The target is a thioesterase domain-containing protein from leotiomyceta.

Target sequence: MAAAPAINTAKEYLNAPTDEESLTLYTPDNAKAQEVEDFINNHHLARELRSKPEYSESRPHLKLPKAMREQSLTGGTLRGPNLVVVPPIAWNEEGGKSMVSITYLGRDLCGHPGIIHGGFLATMLDEGLARCCFAALPNKVGMTANLNINYRSPARADTFFALRAKTVKVEGRKAWVEGHIETLVGEGETPVVIADATALFIEPRQAANLAKLSPTK

Starting binder: FSFFPFNMNLILFLLMLQRKDWLKMSDEQIREYMRKVKESLSPEQREEFRALAKALEELIKERNKQ

In silico complex, binder last:
């Protein structure tokens, strides 16, 4: 009985949804979530990214087994009403070159009243810059070795943000990534940069060791 | 269940299988890979590996019913 949940989790991991399938696994369950979902889907940024074949759209947290997703900070613990209101949507450019994501952040993510907690912004940057570069690493997995953040402007709660990242260098098992969080604005409007970051991700040596044990493709 | 049941090495193994599209591997290749990975683990890590190995054997059985 205790082993069955672990077995089910392994099966869910191995049969993970595709990027395309992940987009069908969330249905808004309240009026606010529906409003947020509709706004993102109709936004010019989403339409632009969907027109570019080099980008793959997904809801990355929905590709995780349920037990793992529930323990994900942004995909489970802090996903919900007045938090991360809908699961983040991400667009990844082929080869780990760049990533864009869109989120709506609610009032229960504040540090100072009405202002999104700087630590939550750091979590978004850590996840986003990581997600940007994994495809550029030899075994497509990395751990944060360094994250350096500059906070530029306060992030007001109860609104939308875009995270943009690009991989600037790959050397062996190391990837250097830059990115920022900005306000999500209308066509022709200038975003306000909330915070920017540089980061270093390193593929664990254990991933290379495990890859060498594979009985070749 | 609220806690992740696998240590880092087993998570990485699942990731490697996912990246190599394990559905395209033969039963023999999957079992050989499992054996090599098990041999690389410490005694303490092998207990967790047993649950993963059972999951893979069940998935192999399921795909072979087709």
């Amino acid at each position: 009985m205790a082993a069955a949940p672990a077995i089910n989790t392994a099966k869910e991991y191995l049969n993970a949804p595709t990027d395309e399938e992940s987009l069908t696994l969330y249905t808004p369950d309240n009026a606010k979530a529906q409003e947020v979902e509709d706004f993102i889907n109709n936004h010019h940024l989403a339409r632009e990214l969907r027109s570019k074949p080099e980008y793959s759209e997904s809801r990355p947290h929905l590709k995780l087994p349920k037990a793992m997703r529930e323990q994900s900070l942004t995909g489970g613990t802090l996903r919900g009403p007045n938090l991360v209101v809908v699961p983040p949507i991400a667009w990844n450019e082929e080869g780990g070159k760049s990533m864009v994501s869109i989120t709506y952040l609610g009032r229960d993510l504040c540090g100072h009243p009405g202002i999104i907690h700087g630590g939550f912004l750091a979590t978004m940057l850590d996840e986003g810059l990581a997600r940007c570069c994994f495809a550029a690493l030899p075994n497509k997995v990395g751990m944060t070795a360094n994250l350096n953040i500059n906070y530029r402007s306060p992030a007001r709660a109860d609104t939308f943000f875009a995270l943009r990242a690009k991989t600037v260098k790959v050397e062996g098992r190391k990837a250097w990534v830059e990115g920022h969080i900005e306000t999500l604005v209308g066509e022709g409007e200038t975003p306000v940069v909330i915070a920017d970051a540089t980061a270093l991700f390193i593929e664990p040596r254990q991933a290379a060791n495990l890859a060498k044990l594979s009985p070749t493709k | 269940f609220s806690f992740f049941p696998f240590n880092m090495n087993l998570i990485l193994f699942l990731l490697m299988l996912q990246r190599k599209d394990w559905l395209k591997m033969s039963d023999e290749q999957i079992r050989e890979y499992m054996r090599k990975v098990k041999e690389s683990l410490s005694p303490e890590q092998r207990e967790e590996f047993r649950a993963l190995a059972k999951a893979l054997e069940e998935l192999i059985k399921e795909r072979n019913k087709q």

All structures and binding outcomes here are computed predictions, and none has been measured in an assay.

## Mutant 1: E32S/L59F

In the starting binder, our first parent, Glu32 only grazes target Pro215, while Leu59 in the third helix rests against target Lys11 and Leu14. The mutant is a much poorer predicted binder, with no reliable placement on the target. Phenylalanine may be too bulky at 59, or serine may destabilize the second helix.

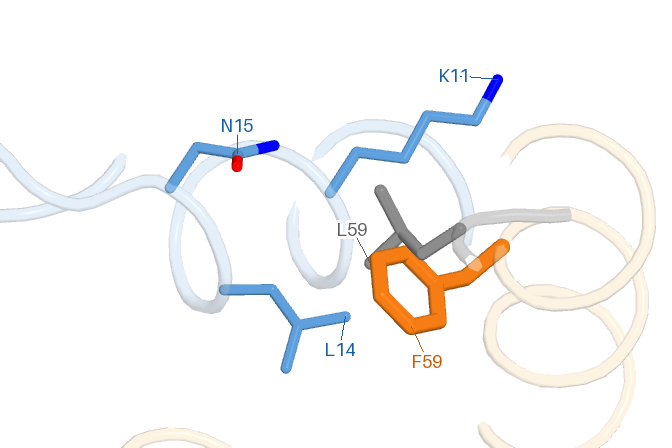
L59F, with the old side chain in gray, the new one in orange, and target Lys11, Leu14 and Asn15 in blue. Here and below, any dashes link polar atoms that lie close in one sampled model; only those that persist from model to model count as bonds in the text.

## Mutant 2: L14F/Q18A

Both replacements are in the first helix, where binder Leu14 touches target Tyr13 and Leu14, and Gln18 hydrogen-bonds to the backbone of target Tyr13. Predicted affinity is lower. Phe14 meets target Ala10 and Tyr13, and Ala18 touches target Leu14, but the hydrogen bond is gone. Binder Pro5, Phe6 and Leu56 also lose contacts. The missing bond, crowding by the new ring, or both could be responsible.

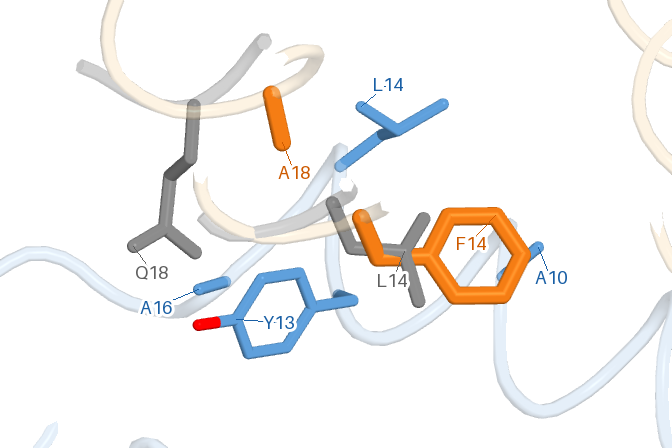
L14F/Q18A beside target Ala10, Tyr13, Leu14 and Ala16.

## Mutant 3: Q29E/Q45E

Binder Gln29, in the second helix, lies against target Pro215, whereas Gln45 in the third has no consistent partner. This mutant is expected to be a far weaker binder, and its binding position is uncertain. Glutamate is nearly the same shape as glutamine, so the added negative charge is the likely trouble, though at which site is unclear.

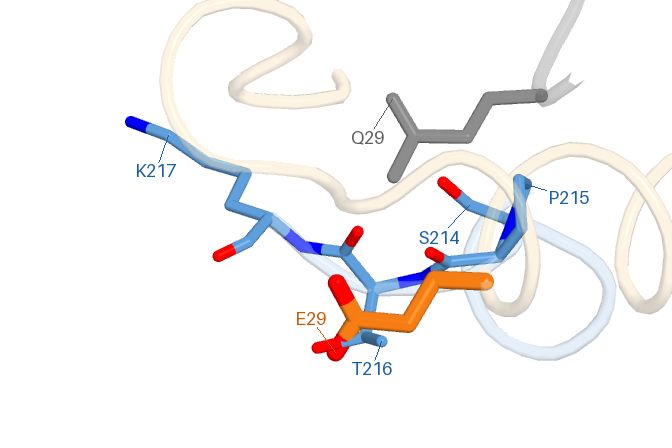
Q29E overlaid on the parent's pose, near target Ser214, Pro215, Thr216 and Lys217.

## Mutant 4: L14V/E62Q

Binder Leu14 sits against target Tyr13 and Leu14, and Glu62 forms a salt bridge with target Lys11. The result is a poorer predicted binder. Val14 reaches only target Tyr13, Gln62 makes no lasting contact, and binder Pro5 and Leu15 lose some packing. Valine is shorter and less suited to a helix, and glutamine lacks the charge for a salt bridge, so both may contribute.

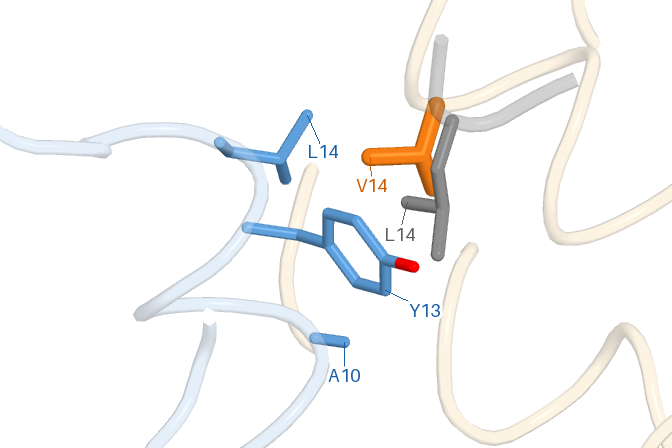
L14V with target Ala10, Tyr13 and Leu14.

## Mutant 5: F6E/R19W

Phe6, in the binder's opening loop, covers target Ala6 and Ala10, and Arg19 in the first helix leans on target Lys140. Predicted affinity comes out lower. The binder docks differently, with Trp19 on target Leu14 and Glu6 just brushing target Gln71. A carboxylate is probably a poor cover for two alanines, and the tryptophan may favor another hydrophobic site.

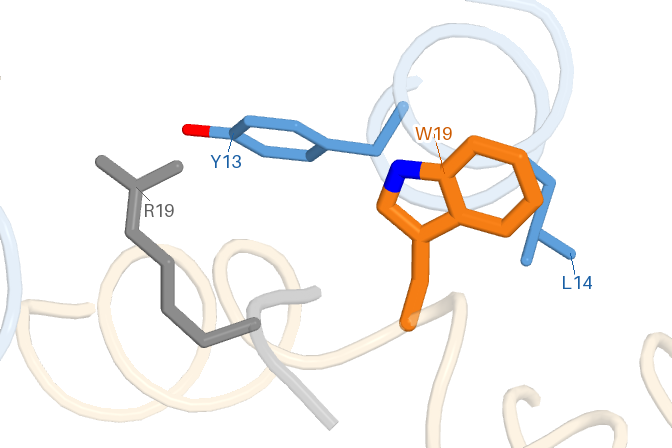
R19W near target Tyr13 and Leu14, with the parent overlaid on the mutant's pose.

## Mutant 6: L15Q/K36E

Binder Leu15 spans target Tyr13 and Val141, while Lys36 in the second helix lies along target Leu213. The mutant is expected to be a weaker binder. Gln15 keeps only the Val141 contact, and Glu36 hardly reaches target Leu210 and Leu213. The binder shifts, gaining contacts through Met8 and Asn9 but losing others through Pro5, Phe6 and its own Leu14. Both new side chains plausibly offer too little hydrocarbon for these nonpolar surfaces.

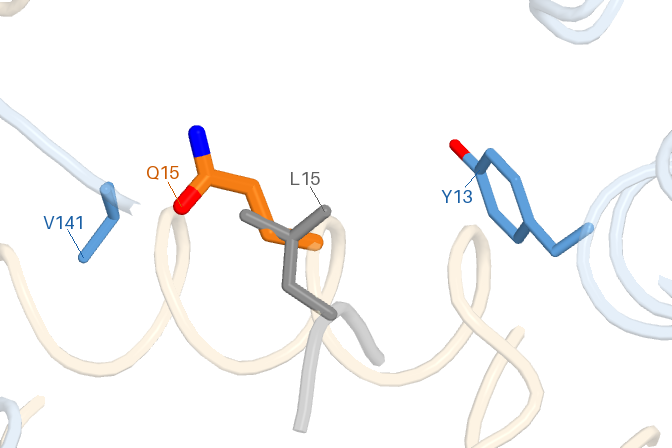
L15Q with target Tyr13 and Val141.

## Mutant 7: F4L/Q18I

Binder Phe4 touches target Met68, and Gln18 supplies the hydrogen bond to the backbone of target Tyr13. Replacing them gives a poorer predicted binder. Leu4 has no stable contact, and Ile18 rests on target Leu14. In the shifted pose, binder Phe13 takes over target Val141 from Leu12. Neither alanine nor isoleucine at 18 can make a side-chain hydrogen bond, which suggests the bond matters, although neither was tried alone.

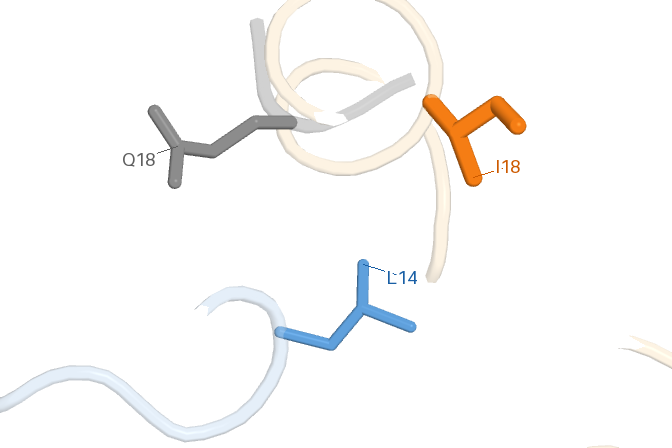
Q18I near target Leu14, with the parent overlaid on the mutant's pose.

## Mutant 8: M16L/K36R

Met16 in the binder's first helix contacts target Asn139 and Ala211, and Lys36 contacts target Leu213. This is a better predicted binder, and it becomes the parent.

Leu16 keeps both of methionine's partners and adds target Leu210. Arg36 still lies along target Leu213, but also hydrogen-bonds to its backbone and reaches target Pro215. Leucine may fit the nonpolar patch more snugly, while arginine offers extra length and hydrogen-bond donors. Either replacement could account for the gain.

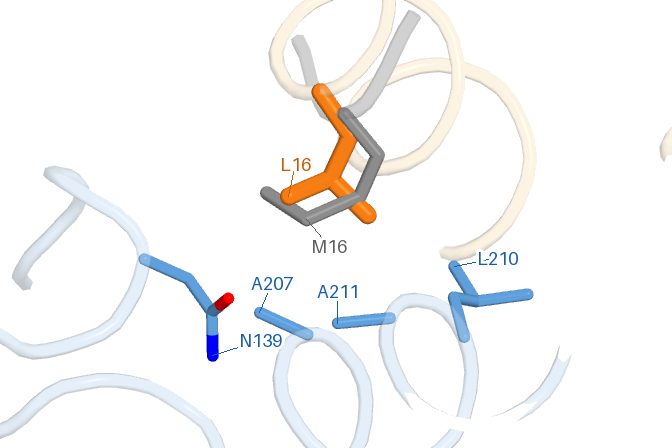
M16L among target Asn139, Ala207, Leu210 and Ala211.

## Mutant 9: R36I/A55M

The parent's Arg36 holds target Leu213 and Pro215, and Ala55 in the third helix sits against target Ile7, Ala10 and Lys11. Predicted affinity is much lower. Ile36 touches target Leu210 with no hydrogen bond, and Met55 retains only Lys11. The binder slides, losing contacts with target Ala10, Tyr13 and Leu14. Besides the loss of arginine, methionine may be too large for a spot where alanine lets the helices approach closely.

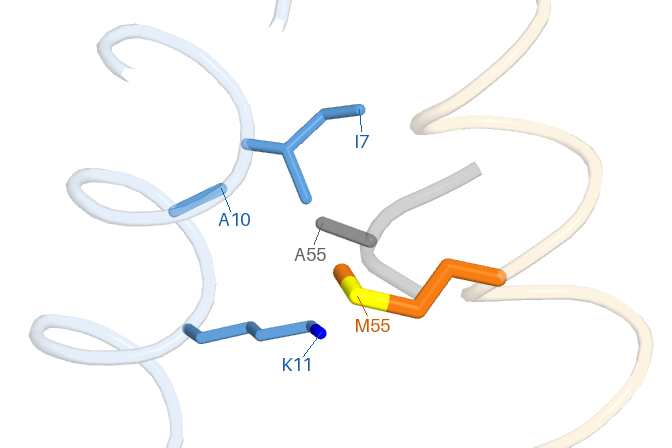
A55M beside target Ile7, Ala10 and Lys11.

## Mutant 10: F6D/R36G

Binder Phe6 covers target Ala6 and Ala10, while Arg36 bonds to the backbone of target Leu213. The mutant is expected to be a much weaker binder, and no dependable pose emerges. Aspartate puts a charge where a hydrophobic ring was, and glycine removes a side chain and tends to loosen helices, so two parts of the interface probably suffer together.

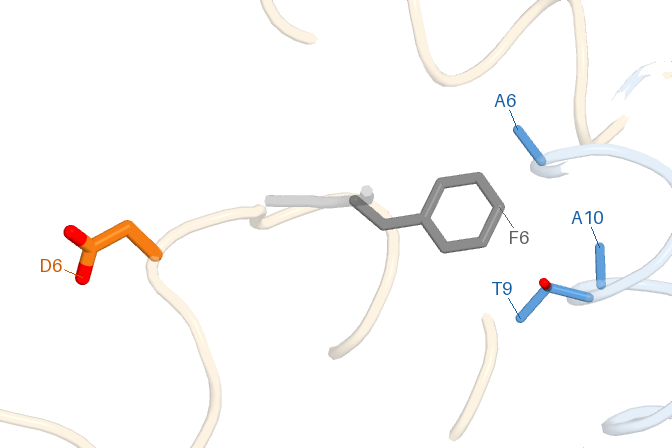
F6D overlaid on the parent's pose, near target Ala6, Thr9 and Ala10.

## Mutant 11: L12V/W22L

Binder Leu12 nestles among target Val141, Pro204, Gln206 and Ala207. Trp22, in the loop after the first helix, both touches target Leu14 and hydrogen-bonds to its backbone. The pair makes a far poorer predicted binder. The pose shifts, and neither new residue keeps a steady contact. Staying hydrophobic is apparently not enough: valine has less reach than leucine, and leucine lacks tryptophan's broad ring and NH donor.

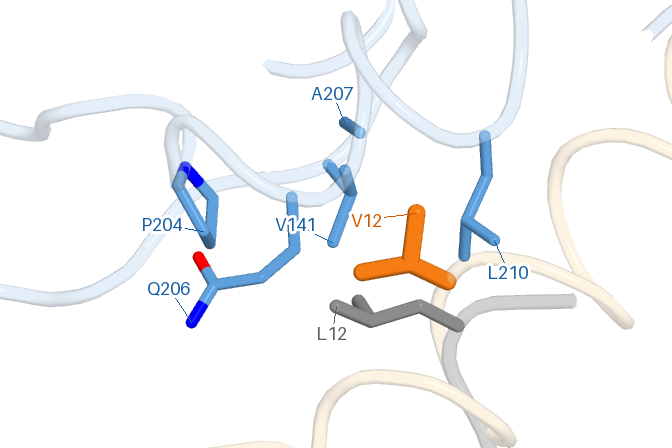
L12V with target Val141, Pro204, Gln206, Ala207 and Leu210.

## Mutant 12: Q29I/R36E

Both positions face the target's C-terminal tail, with Gln29 on target Pro215 and Thr216, and Arg36 on target Leu213 and Pro215. Predicted affinity is far lower, and the binder cannot be placed with confidence. Glutamate cannot donate arginine's hydrogen bond to a backbone carbonyl, which is one likely cost. Branched isoleucine may also fit poorly at 29.

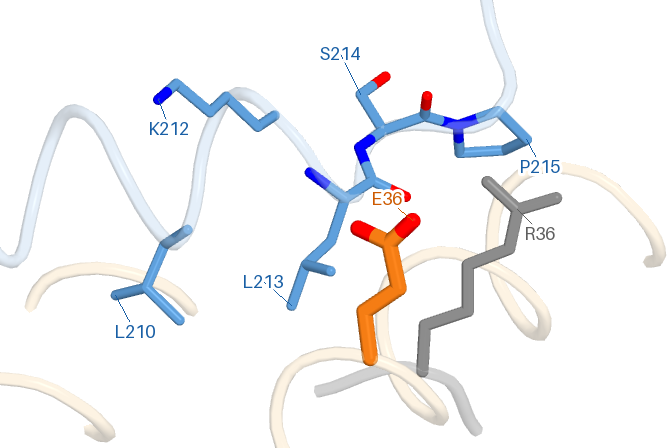
R36E overlaid on the parent's pose, near target Leu210, Leu213 and Pro215.

## Mutant 13: R19V/L52F

In this parent, Arg19 has no persistent target contact, and Leu52 in the third helix only skims target Ala10. The mutant is a much poorer predicted binder. It adopts a different pose, with Val19 on target Tyr13 and Leu14, and Phe52 on target Ala6. The parent's sparse contacts at these positions don't explain so large a drop.

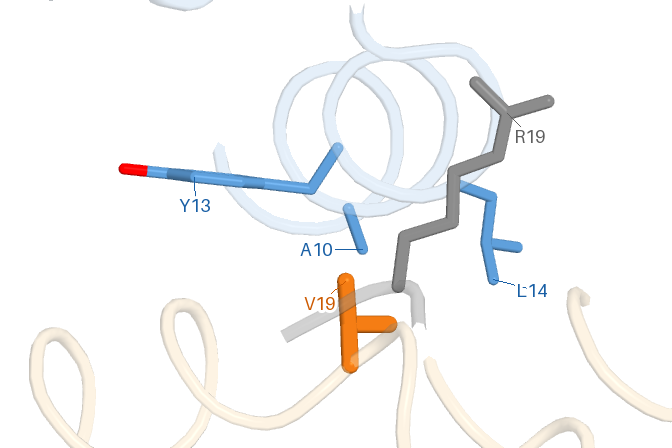
R19V near target Ala10, Tyr13 and Leu14, with the parent overlaid on the mutant's pose.

## Mutant 14: F1I/R36P

Phe1, at the binder's N-terminus, has no regular partner, whereas Arg36 engages target Leu213 and Pro215. A far weaker binder is expected, with no well-defined docking position. Proline is the likelier cause, since it removes the hydrogen-bond donor and tends to break helices, but an effect of F1I cannot be excluded.

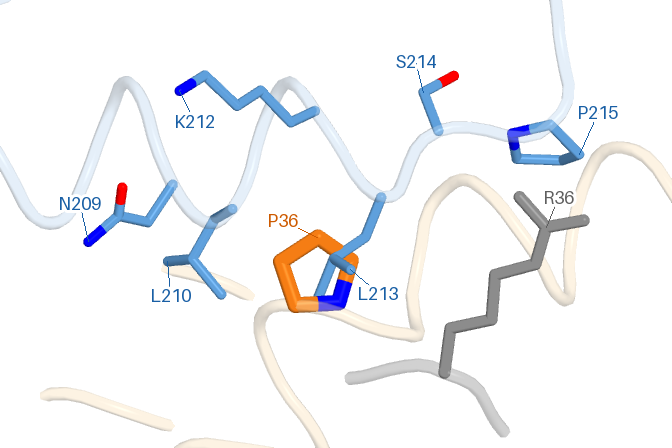
R36P overlaid on the parent's pose, near target Leu210, Leu213 and Pro215.

## Mutant 15: A51L/E58D

In the binder's third helix, Ala51 touches target Ala6, and Glu58 forms a salt bridge with target Lys11. Predicted affinity is higher, and both replacements are kept.

Leu51 now lies against target Ala3 and Ile7. Asp58 preserves the salt bridge and also packs against that lysine, and binder Leu16 picks up target Ala207. Leucine probably covers more of the target's N-terminal helix, while the shorter acid may suit the close spacing there. Their separate contributions are unknown.

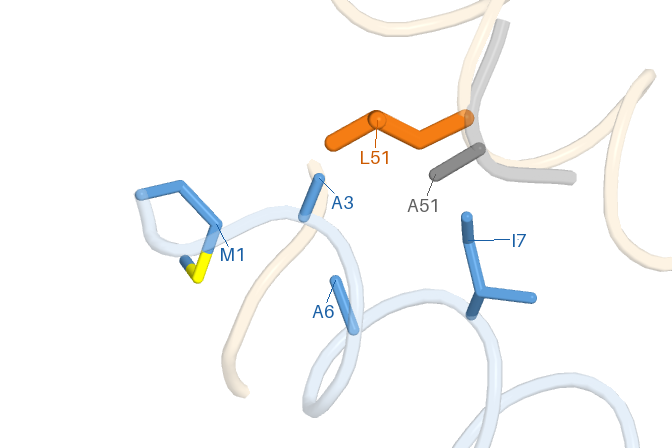
A51L with target Met1, Ala3, Ala6 and Ile7.

## What the predictions favor

The best design is mutant 15, which carries M16L/K36R/A51L/E58D. It is a far better predicted binder than the starting design, and its interface is modelled with confidence.

Final binder: FSFFPFNMNLILFLLLLQRKDWLKMSDEQIREYMRRVKESLSPEQREEFRLLAKALEDLIKERNKQ

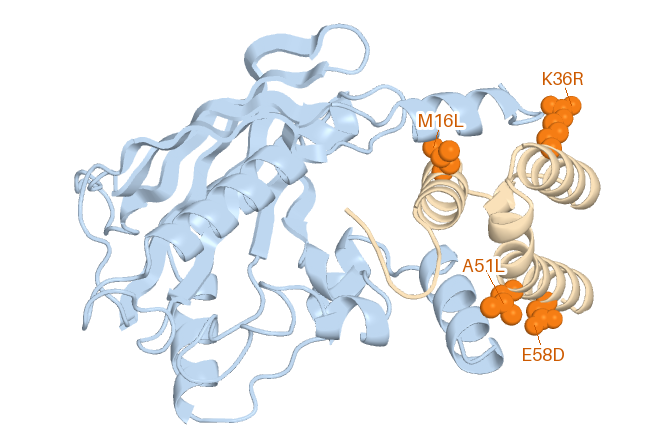
The final complex, with the target in pale blue, the binder in pale orange, and the M16L/K36R/A51L/E58D side chains as orange spheres.

Since replacements always came in pairs, preferences at single positions are inferences. Along the target's N-terminal helix, the predictions favor hydrophobic cover from binder Phe6 and leucines at 14, 15, 51 and 59, with a small residue at 55. Acids at 58 and 62 pair with target Lys11, while Gln18 and Trp22 provide hydrogen bonds to the backbone of target Tyr13 and Leu14.

Toward the target's C-terminal helix and tail, they favor leucines at binder positions 12 and 16, glutamine at 29 and arginine at 36. Arg36 bonds to the backbone of target Leu213, and binder Tyr33, which was never varied, to that of target Leu210.

The changes to avoid, by these predictions, are removing the donors that reach the target's backbone, placing acids at 6, 29 or 36, shortening the leucines at 12 or 14, making 15 polar, and adding bulk at 14, 55 or 59. The favored designs keep the existing hydrogen bonds and salt bridges and extend the packing around them.